Scientist: The target is a head-tail adaptor protein from the Andrewesvirinae phages. The site consists mostly of strands, with adjoining loops and a little helix, and the binder is a nanobody.

Target: MTQSGLLDRRIELGNIKWVTDDEGFQQQVFVPFAKPWAQIKNSEEPVEINDGKETVTVERVTFKIYYREGITKAMLVRYNKKEYQINGIFNPNFRNEYLILTASTENSRGNIASTGDQNG

Starting nanobody: EVQLVESGGGLVKPGGSLRLSCAASGRLFGFYPMAWFRQAPGKEREFVSAIGVNGDTNYADSVKGRFTISRDNAKNSLYLQMNSLRAEDTAVYYCAASRRLLSPIRNEKLDYWGQGTLVTVSS

Predicted structure:
Amino acid sequence: MTQSGLLDRRIELGNIKWVTDDEGFQQQVFVPFAKPWAQIKNSEEPVEINDGKETVTVERVTFKIYYREGITKAMLVRYNKKEYQINGIFNPNFRNEYLILTASTENSRGNIASTGDQNG
Amino acid sequence: EVQLVESGGGLVKPGGSLRLSCAASGRLFGFYPMAWFRQAPGKEREFVSAIGVNGDTNYADSVKGRFTISRDNAKNSLYLQMNSLRAEDTAVYYCAASRRLLSPIRNEKLDYWGQGTLVTVSS
């Protein structure tokens, strides 16, 4: 018996595609796939880079959604004006009731008085 | 502060290989697009290769099959393996990065740039 919380936040899942714009420059674009309801749990953790010489903070997020086919780790999650890379997709006990998407983005310290979150 | 520092340039004969490195500091760039551009004398800076969100890569037609872009997130570093070098590959090579996960890969939209490393391909 799983105890689920309320799936009360709207998220957007999408594929990332390289395109060439009208001026011939390369660009990745977000191609919407689905807009499921999710339960969101997040945390922050330090990550070392440059052989331990620097530490940055990463935001880790778990998005619990109802089961659906077609979700891949090549997709991004958009929520609250941020994009998150999907690190894992978990189907608890293979029951096809829910998917747990583990995702992350860098918490960026903006240069100056940024209003709201910076996408990482 | 954010810095990108290229290295690995030099003189090489046609058909040879070089590996360029770009060491990044000040942020974790594994979440963001990074790119290599190059500029030959008297020419405009041109796109060479990019690695985007989730590691997807893109290459200019002129280098496809000869160059390989890669990233080491643990070292916060970007690489360009250049094989089968030709005289027309002679240029200063620049590392660039975006501060957003989805960004056009062009000069005015990339936020961070290195100072460049010179690659000369000649007999």
């Amino acid at each position: 018996m799983t105890q689920s919380g309320l799936l009360d936040r709207r998220i957007e899942l999408g594929n990332i595609k390289w395109v060439t714009d009208d001026e011939g420059f390369q660009q990745q674009v977000f191609v919407p796939f689905a807009k499921p309801w999710a339960q969101i749990k997040n945390s922050e953790e330090p990550v070392e880079i440059n052989d331990g010489k620097e530490t940055v903070t990463v935001e880790r997020v778990t998005f619990k959604i109802y089961y659906r086919e077609g979700i891949t780790k090549a997709m991004l999650v958009r929520y609250n004006k941020k994009e998150y890379q999907i690190n894992g997709i978990f189907n608890p006990n293979f029951r096809n009731e829910y998917l747990i998407l583990t995702a992350s983005t860098e918490n960026s310290r903006g240069n100056i008085a940024s209003t709201g979150d910076q996408n990482g | 502060e954010v810095q990108l520092v290229e290295s690995g340039g030099g003189l090489v004969k046609p058909g040879g290989s070089l590996r360029l490195s770009c060491a990044a500091s000040g942020r974790l760039f594994g979440f963001y697009p990074m790119a290599w551009f190059r500029q030959a004398p008297g020419k405009e800076r041109e796109f060479v290769s990019a690695i985007g969100v989730n590691g997807d890569t893109n290459y200019a037609d002129s280098v496809k099959g000869r160059f390989t872009i890669s990233r080491d997130n643990a070292k916060n570093s970007l690489y360009l393996q250049m094989n089968s070098l030709r005289a027309e590959d002679t240029a200063v090579y620049y590392c660039a990065a975006s501060r957003r996960l989805l960004s056009p890969i062009r000069n005015e939209k990339l936020d961070y740039w290195g100072q460049g490393t010179l690659v000369t391909v000649s007999s």

Colleague: All the structures and binding effects here are computed, not measured. Numbering is sequential along each chain, with no antibody scheme. Each round alters the baseline, the best nanobody so far, and its swaps carry forward only if it comes out ahead.

Scientist: We begin with Asp56 to Tyr in CDR2 and Arg106 to Gln in CDR3. Asp56 grazes the target, while Arg106 forms salt bridges with target Asp21 and Glu23 and rests on Phe25. Would these raise or lower binding?

Colleague: Lower it, the prediction says. Gln106 keeps Phe25 but loses the salt bridges, and Tyr56 makes only glancing contacts. The lost charge pairing may contribute, though neither swap is isolated.

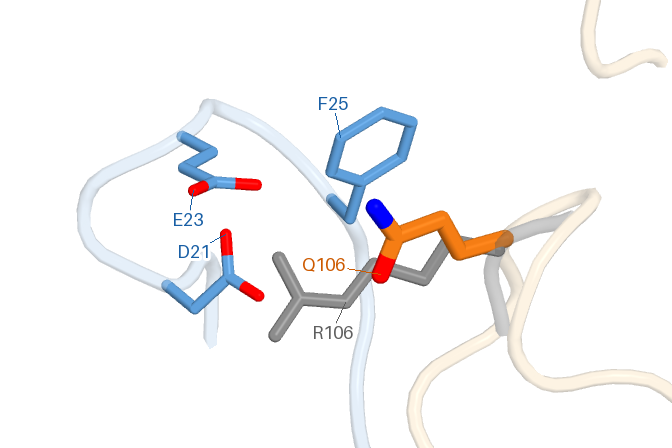
Arg106 to Gln, with the old side chain gray, the new one orange, and target Asp21, Glu23 and Phe25 blue. In every panel, a dashed line is a polar contact in that particular model; the text counts only contacts that most of the models share.

Scientist: Do Tyr32 to Gln in CDR1, Gly52 to Thr in CDR2 and Arg106 to Phe improve binding? Tyr32 hydrogen-bonds to target Glu106, Gly52 skims target Trp18 and Gln28, and Arg106 has its salt bridges.

Colleague: No, predicted binding is far worse. Thr52 meets target Ile16 and Trp18, but Gln32 and Phe106 find no lasting partner, and the nanobody shifts. Losing polar contacts in two loops while adding bulk at 52 may unseat it.

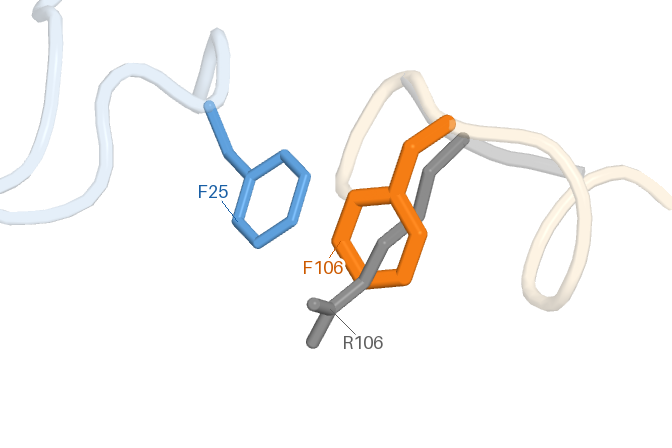
Arg106 to Phe near target Phe25, with the old binder laid onto the new pose.

Scientist: Where does Gly52 to Tyr with Arg100 to Ser stand? Gly52 lies by target Trp18 and Gln28, and Arg100, in CDR3, just brushes target Asn119.

Colleague: Behind the baseline, as modelled. Tyr52 presses against Trp18 and Gln28, but neighbouring binder Val53 loses its backbone hydrogen bond to Gln28 and its contact with target Leu76. There may be little room for a side chain at 52.

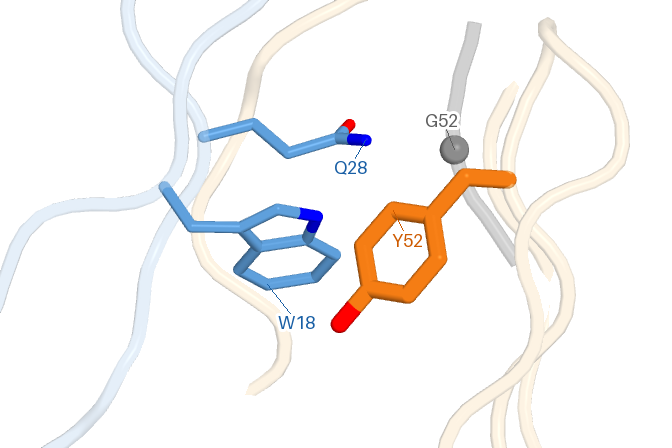
Gly52 to Tyr beside target Trp18 and Gln28.

Scientist: Take Arg27 to Lys in CDR1, with Asn54 to Glu and Asn58 to Arg in CDR2. Arg27 pairs with target Glu106, while the asparagines hydrogen-bond to the target's Ala74 backbone and Gln26, respectively. Is binding expected to rise or fall?

Colleague: To fall, most likely. Lys27 preserves the salt bridge, but both hydrogen bonds disappear. That may be the cost: glutamate, unlike asparagine, cannot donate a hydrogen bond to a backbone carbonyl.

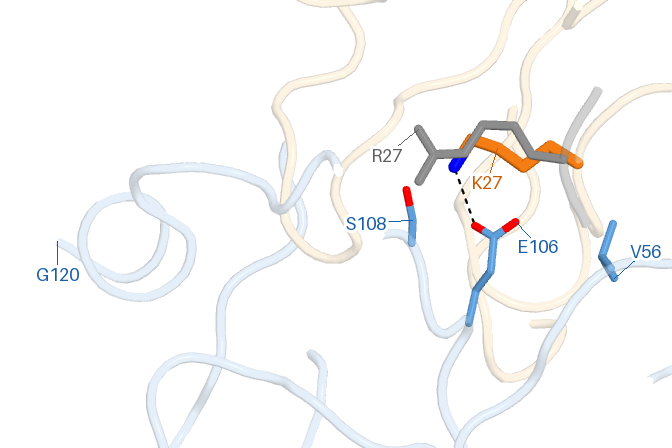
Arg27 to Lys with target Val56, Glu106 and Ser108.

Scientist: Do Phe31 to Tyr, Asp56 to Gly and Ile105 to Thr help? Phe31, in CDR1, nestles among target Val58, Gln85, Ser104, Thr105 and Glu106. Asp56 hardly engages, and Ile105, in CDR3, lies against target Trp18 and pairs backbones with Gln26.

Colleague: No, computed binding worsens. Tyr31 hydrogen-bonds to Ser104 but leaves Val58 and Glu106, while Thr105 still meets Trp18 and Gln26. The added hydroxyls may suit these packed positions poorly.

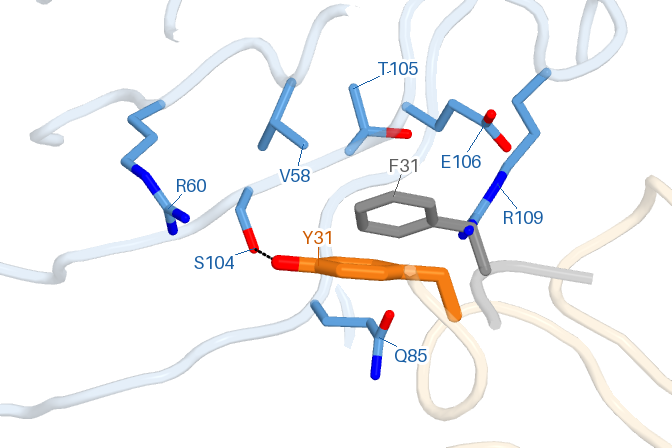
Phe31 to Tyr among target Val58, Gln85, Ser104, Thr105, Glu106 and Arg109.

Scientist: Where do Phe31 to His and Leu102 to Phe leave us? Phe31 occupies that same patch, and Leu102, in CDR3, touches target Ile16, Gln28, Phe30 and Leu76.

Colleague: Behind the baseline in the predictions. Phe102 trades Leu76 for target Val29 and Glu83. His31 retains only target Gln85, and binder Arg27 and Tyr32 lose their bonds to target Glu106. The smaller, more polar ring may anchor CDR1 less well.

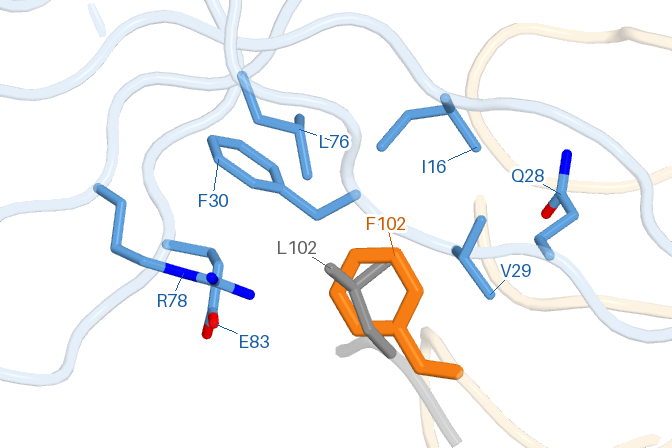
Leu102 to Phe among target Ile16, Gln28, Val29, Phe30, Leu76 and Glu83.

Scientist: Would Gly52 to Gln with Val53 to Leu raise or lower binding? Gly52 makes only faint contact, while Val53 touches target Leu76 and bonds through its backbone to Gln28.

Colleague: The expected effect is to lower it. Gln52 hydrogen-bonds to Gln28 and Leu53 reaches target Ile16 and Gln85, but binder Phe31 loses target Thr105 and binder Tyr32 changes partners. Extra bulk in CDR2 may disturb how CDR1 sits.

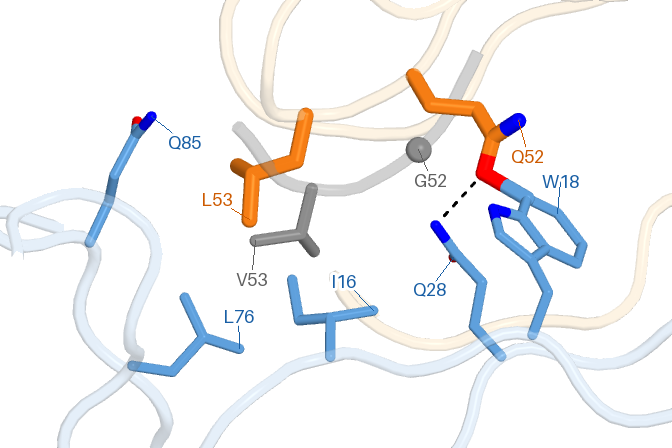
Val53 to Leu and Gly52 to Gln with target Ile16, Trp18, Gln28, Leu76 and Gln85.

Scientist: Does Leu102 to Phe improve binding when paired with Leu110 to Met? Leu102 sits in the patch around target Phe30, while Leu110, also in CDR3, has no regular partner.

Colleague: Yes, predicted binding improves, and both swaps join the baseline. Phe102 again adds target Val29 and Glu83, Met110 stays out of contact, and binder Leu28 gains target Val47 and Ile49. The broad ring plausibly covers the strands better, a benefit His31 may have masked earlier, but Met110 could contribute indirectly.

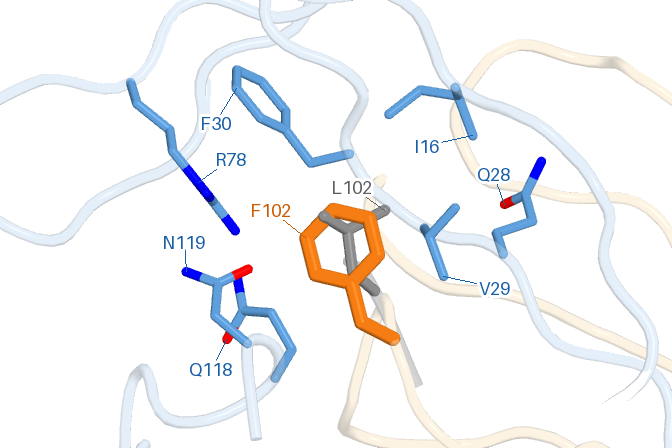
Leu102 to Phe with target Ile16, Gln28, Val29, Phe30 and Arg78.

Scientist: How does Asp56 to Val with Arg99 to Tyr compare? Asp56 now bonds through its backbone to target Trp18, and Arg99, in CDR3, has no stable contact.

Colleague: It is predicted to trail the baseline. Val56 keeps the bond and adds packing against Trp18, while Tyr99 grazes target Arg109. The contacts don't explain the decline.

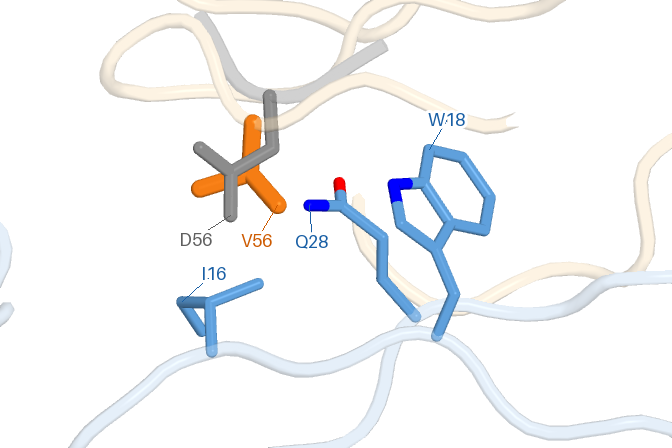
Asp56 to Val beside target Ile16, Trp18 and Gln28.

Scientist: Next come Leu28 to Trp in CDR1 and Ile105 to Thr. Leu28 sits against target Val47, Ile49 and Val56, and Ile105 against target Trp18. Should predicted binding rise or fall?

Colleague: Fall, and by a lot. Trp28 loses that hydrophobic packing, perhaps because it is too large to settle there. Thr105 adds contact with target Gln26, but it also appeared in an earlier losing round and may share the blame.

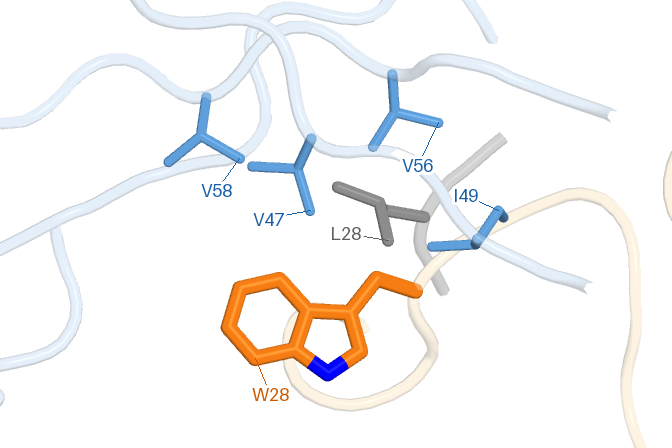
Leu28 to Trp with target Val47, Ile49, Val56 and Val58.

Scientist: Do Arg27 to Ser and Pro104 to Tyr improve things? Arg27 has its salt bridge to target Glu106, and Pro104, in CDR3, rests on target Gln27.

Colleague: No, modelled binding is worse, although Ser27 hydrogen-bonds to Glu106 and Tyr104 adds target Asp21 and Phe25. Proline restricts the backbone, so replacing it may loosen CDR3.

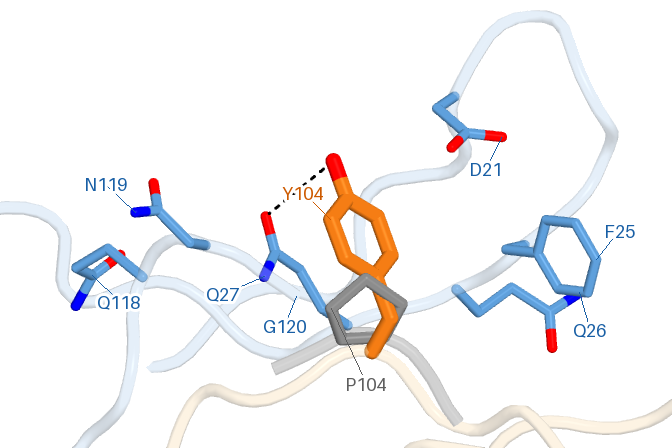
Pro104 to Tyr near target Asp21, Phe25, Gln26 and Gln27.

Scientist: Where does Ser98 to Ile with Arg100 to Asn stand? Neither CDR3 residue consistently touches the target in this baseline.

Colleague: About level in predicted binding, so the baseline stays. The new side chains find no partners either, which may be why little changes overall despite some reshuffled contacts elsewhere.

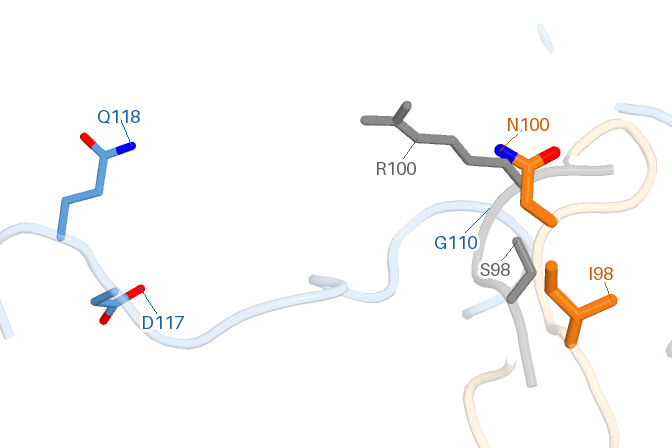
Arg100 to Asn and Ser98 to Ile with target Gly110, Asp117 and Gln118.

Scientist: Consider Phe102 to Trp, Ser103 to Thr and Pro104 to Gln. Phe102 covers the patch around target Phe30, Ser103 skims target Gln26 and Gln27, and Pro104 leans on Gln27. Is stronger or weaker binding expected?

Colleague: Weaker, most likely. Yet all three gain hydrogen bonds to the target: Trp102 to Glu83, Thr103 to Gln28, and Gln104 to Asp21 and Gln27. Such bonds compete with water and may not repay the loss of proline's rigidity.

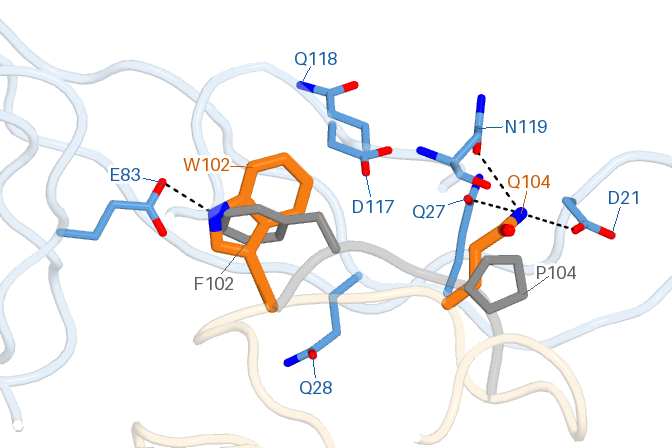
Phe102 to Trp and Pro104 to Gln with target Asp21, Gln27, Gln28 and Glu83.

Scientist: Does Arg27 to Tyr with Pro33 to Thr improve binding? Arg27 still pairs with target Glu106, while Pro33, also in CDR1, has no firm contact.

Colleague: Yes, by prediction, and both carry forward. Tyr27 merely brushes target Ile49, Thr33 skims target Trp18 and Gln28, and the salt bridge is gone. Binder Phe47 gains packing with target Gln26, and binder Asp56 with Trp18. The nanobody may sit better overall, but the swapped residues' own contacts don't explain the gain.

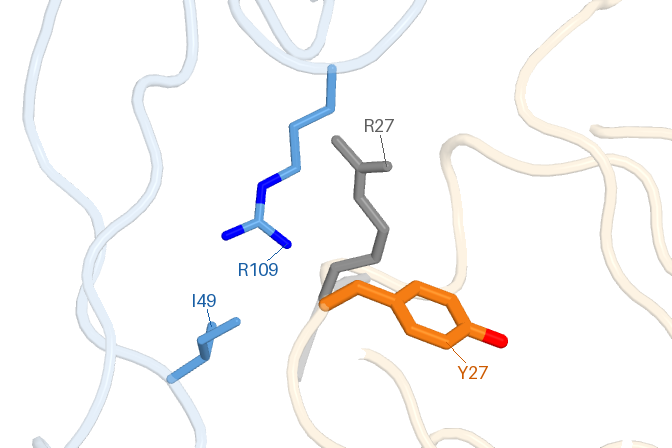
Arg27 to Tyr near target Ile49 and Arg109, with the old binder laid onto the new pose.

Scientist: Where would Tyr27 to Trp with Phe102 to Ile rank? Tyr27 grazes target Ile49, and Phe102 lies across target Gln28, Val29, Phe30 and Glu83.

Colleague: Far behind the baseline, as computed. Trp27 remains marginal. Ile102 keeps those partners and adds target Leu76, but binder Pro104 loses target Gln27. Branching near the backbone might reshape CDR3, though the contacts hardly account for so large a drop.

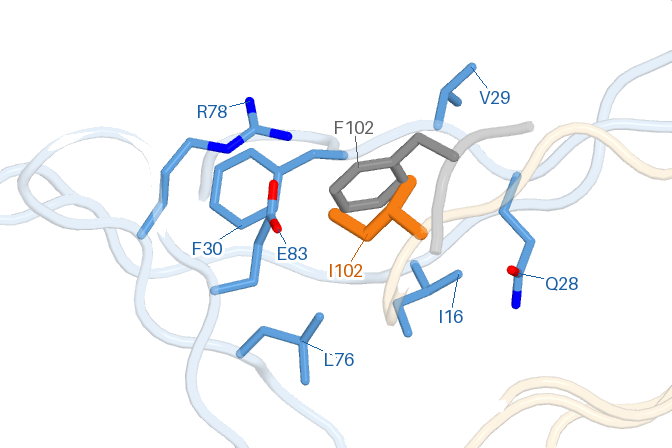
Phe102 to Ile among target Gln28, Val29, Phe30, Leu76 and Glu83.

Scientist: Would Tyr32 to Leu, Asp56 to Gly and Asn58 to Ser raise or lower binding? Tyr32 now lacks a steady partner, Asp56 and Asn58 both touch target Trp18, and Asn58 hydrogen-bonds to target Gln26.

Colleague: Raise it, the prediction says, so all three enter the baseline. Leu32 stays clear of the target, Gly56 keeps a backbone bond to Trp18, and Ser58 preserves asparagine's contacts. Binder Tyr27 now hydrogen-bonds to target Glu106, and binder Leu101's backbone to target Gln28. Smaller side chains may let the loops settle, though no swap can be credited alone.

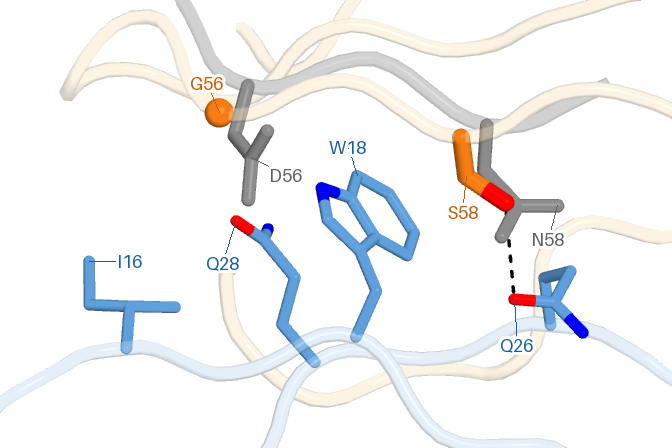
Asn58 to Ser and Asp56 to Gly with target Ile16, Trp18, Gln26 and Gln28.

Scientist: Do Gly30 to Leu, Ser103 to His and Arg106 to Val help? Gly30, in CDR1, bonds through its backbone to target Gln85, Ser103 scarcely engages, and Arg106 pairs with target Glu23 and rests on Phe25.

Colleague: No, the predicted effect is roughly neutral, and the baseline stays. Leu30 keeps the backbone bond, His103 remains peripheral, and Val106 retains Phe25. The salt bridge seems dispensable here, unless the other swaps offset its loss.

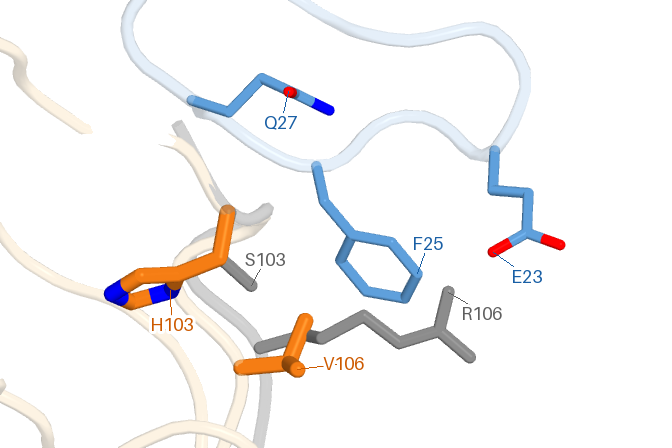
Ser103 to His and Arg106 to Val near target Glu23, Phe25 and Gln27.

Scientist: Which design is best overall?

Colleague: The one carrying Tyr27, Leu32, Thr33, Gly56, Ser58, Phe102 and Met110. It is predicted to bind far better than the start, with a confidently modelled interface.

Its sequence: EVQLVESGGGLVKPGGSLRLSCAASGYLFGFLTMAWFRQAPGKEREFVSAIGVNGGTSYADSVKGRFTISRDNAKNSLYLQMNSLRAEDTAVYYCAASRRLFSPIRNEKMDYWGQGTLVTVSS

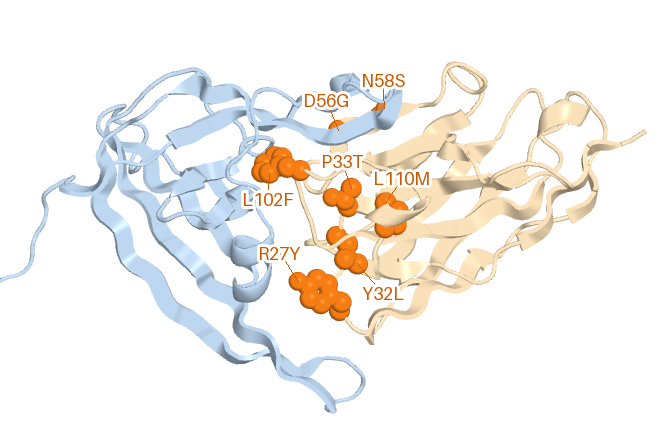
The whole final complex, with the target pale blue, the binder pale orange and side chains that differ from the start as orange spheres.

Scientist: So what does this target want from a binder?

Colleague: The swaps came in groups, so preferences at single positions are inferences. The predictions favor hydrophobic anchors of the right size: binder Phe31 against target Gln85 and Ser104 through Glu106, Leu28 against target Ile49, Phe102 across target Gln28 through Phe30 and Glu83, and Ile105 on target Trp18, with its backbone paired to Gln26.

Around Trp18 they favor small binder residues, namely Gly52, Gly56 and Ser58. They also favor keeping binder Asn54 bonded to the target's Ala74 backbone, and Pro104 to shape CDR3. In the best design, binder Tyr27 meets target Glu106 and binder Arg106 meets target Glu23 and Phe25, though a salt bridge appears optional at either position.

The predictions argue against bulk at binder position 52, tryptophan at 28, more polar residues at 31 or 105, and replacing Phe102 or Pro104. They favor preserving the fit of these anchors over simply adding hydrogen bonds.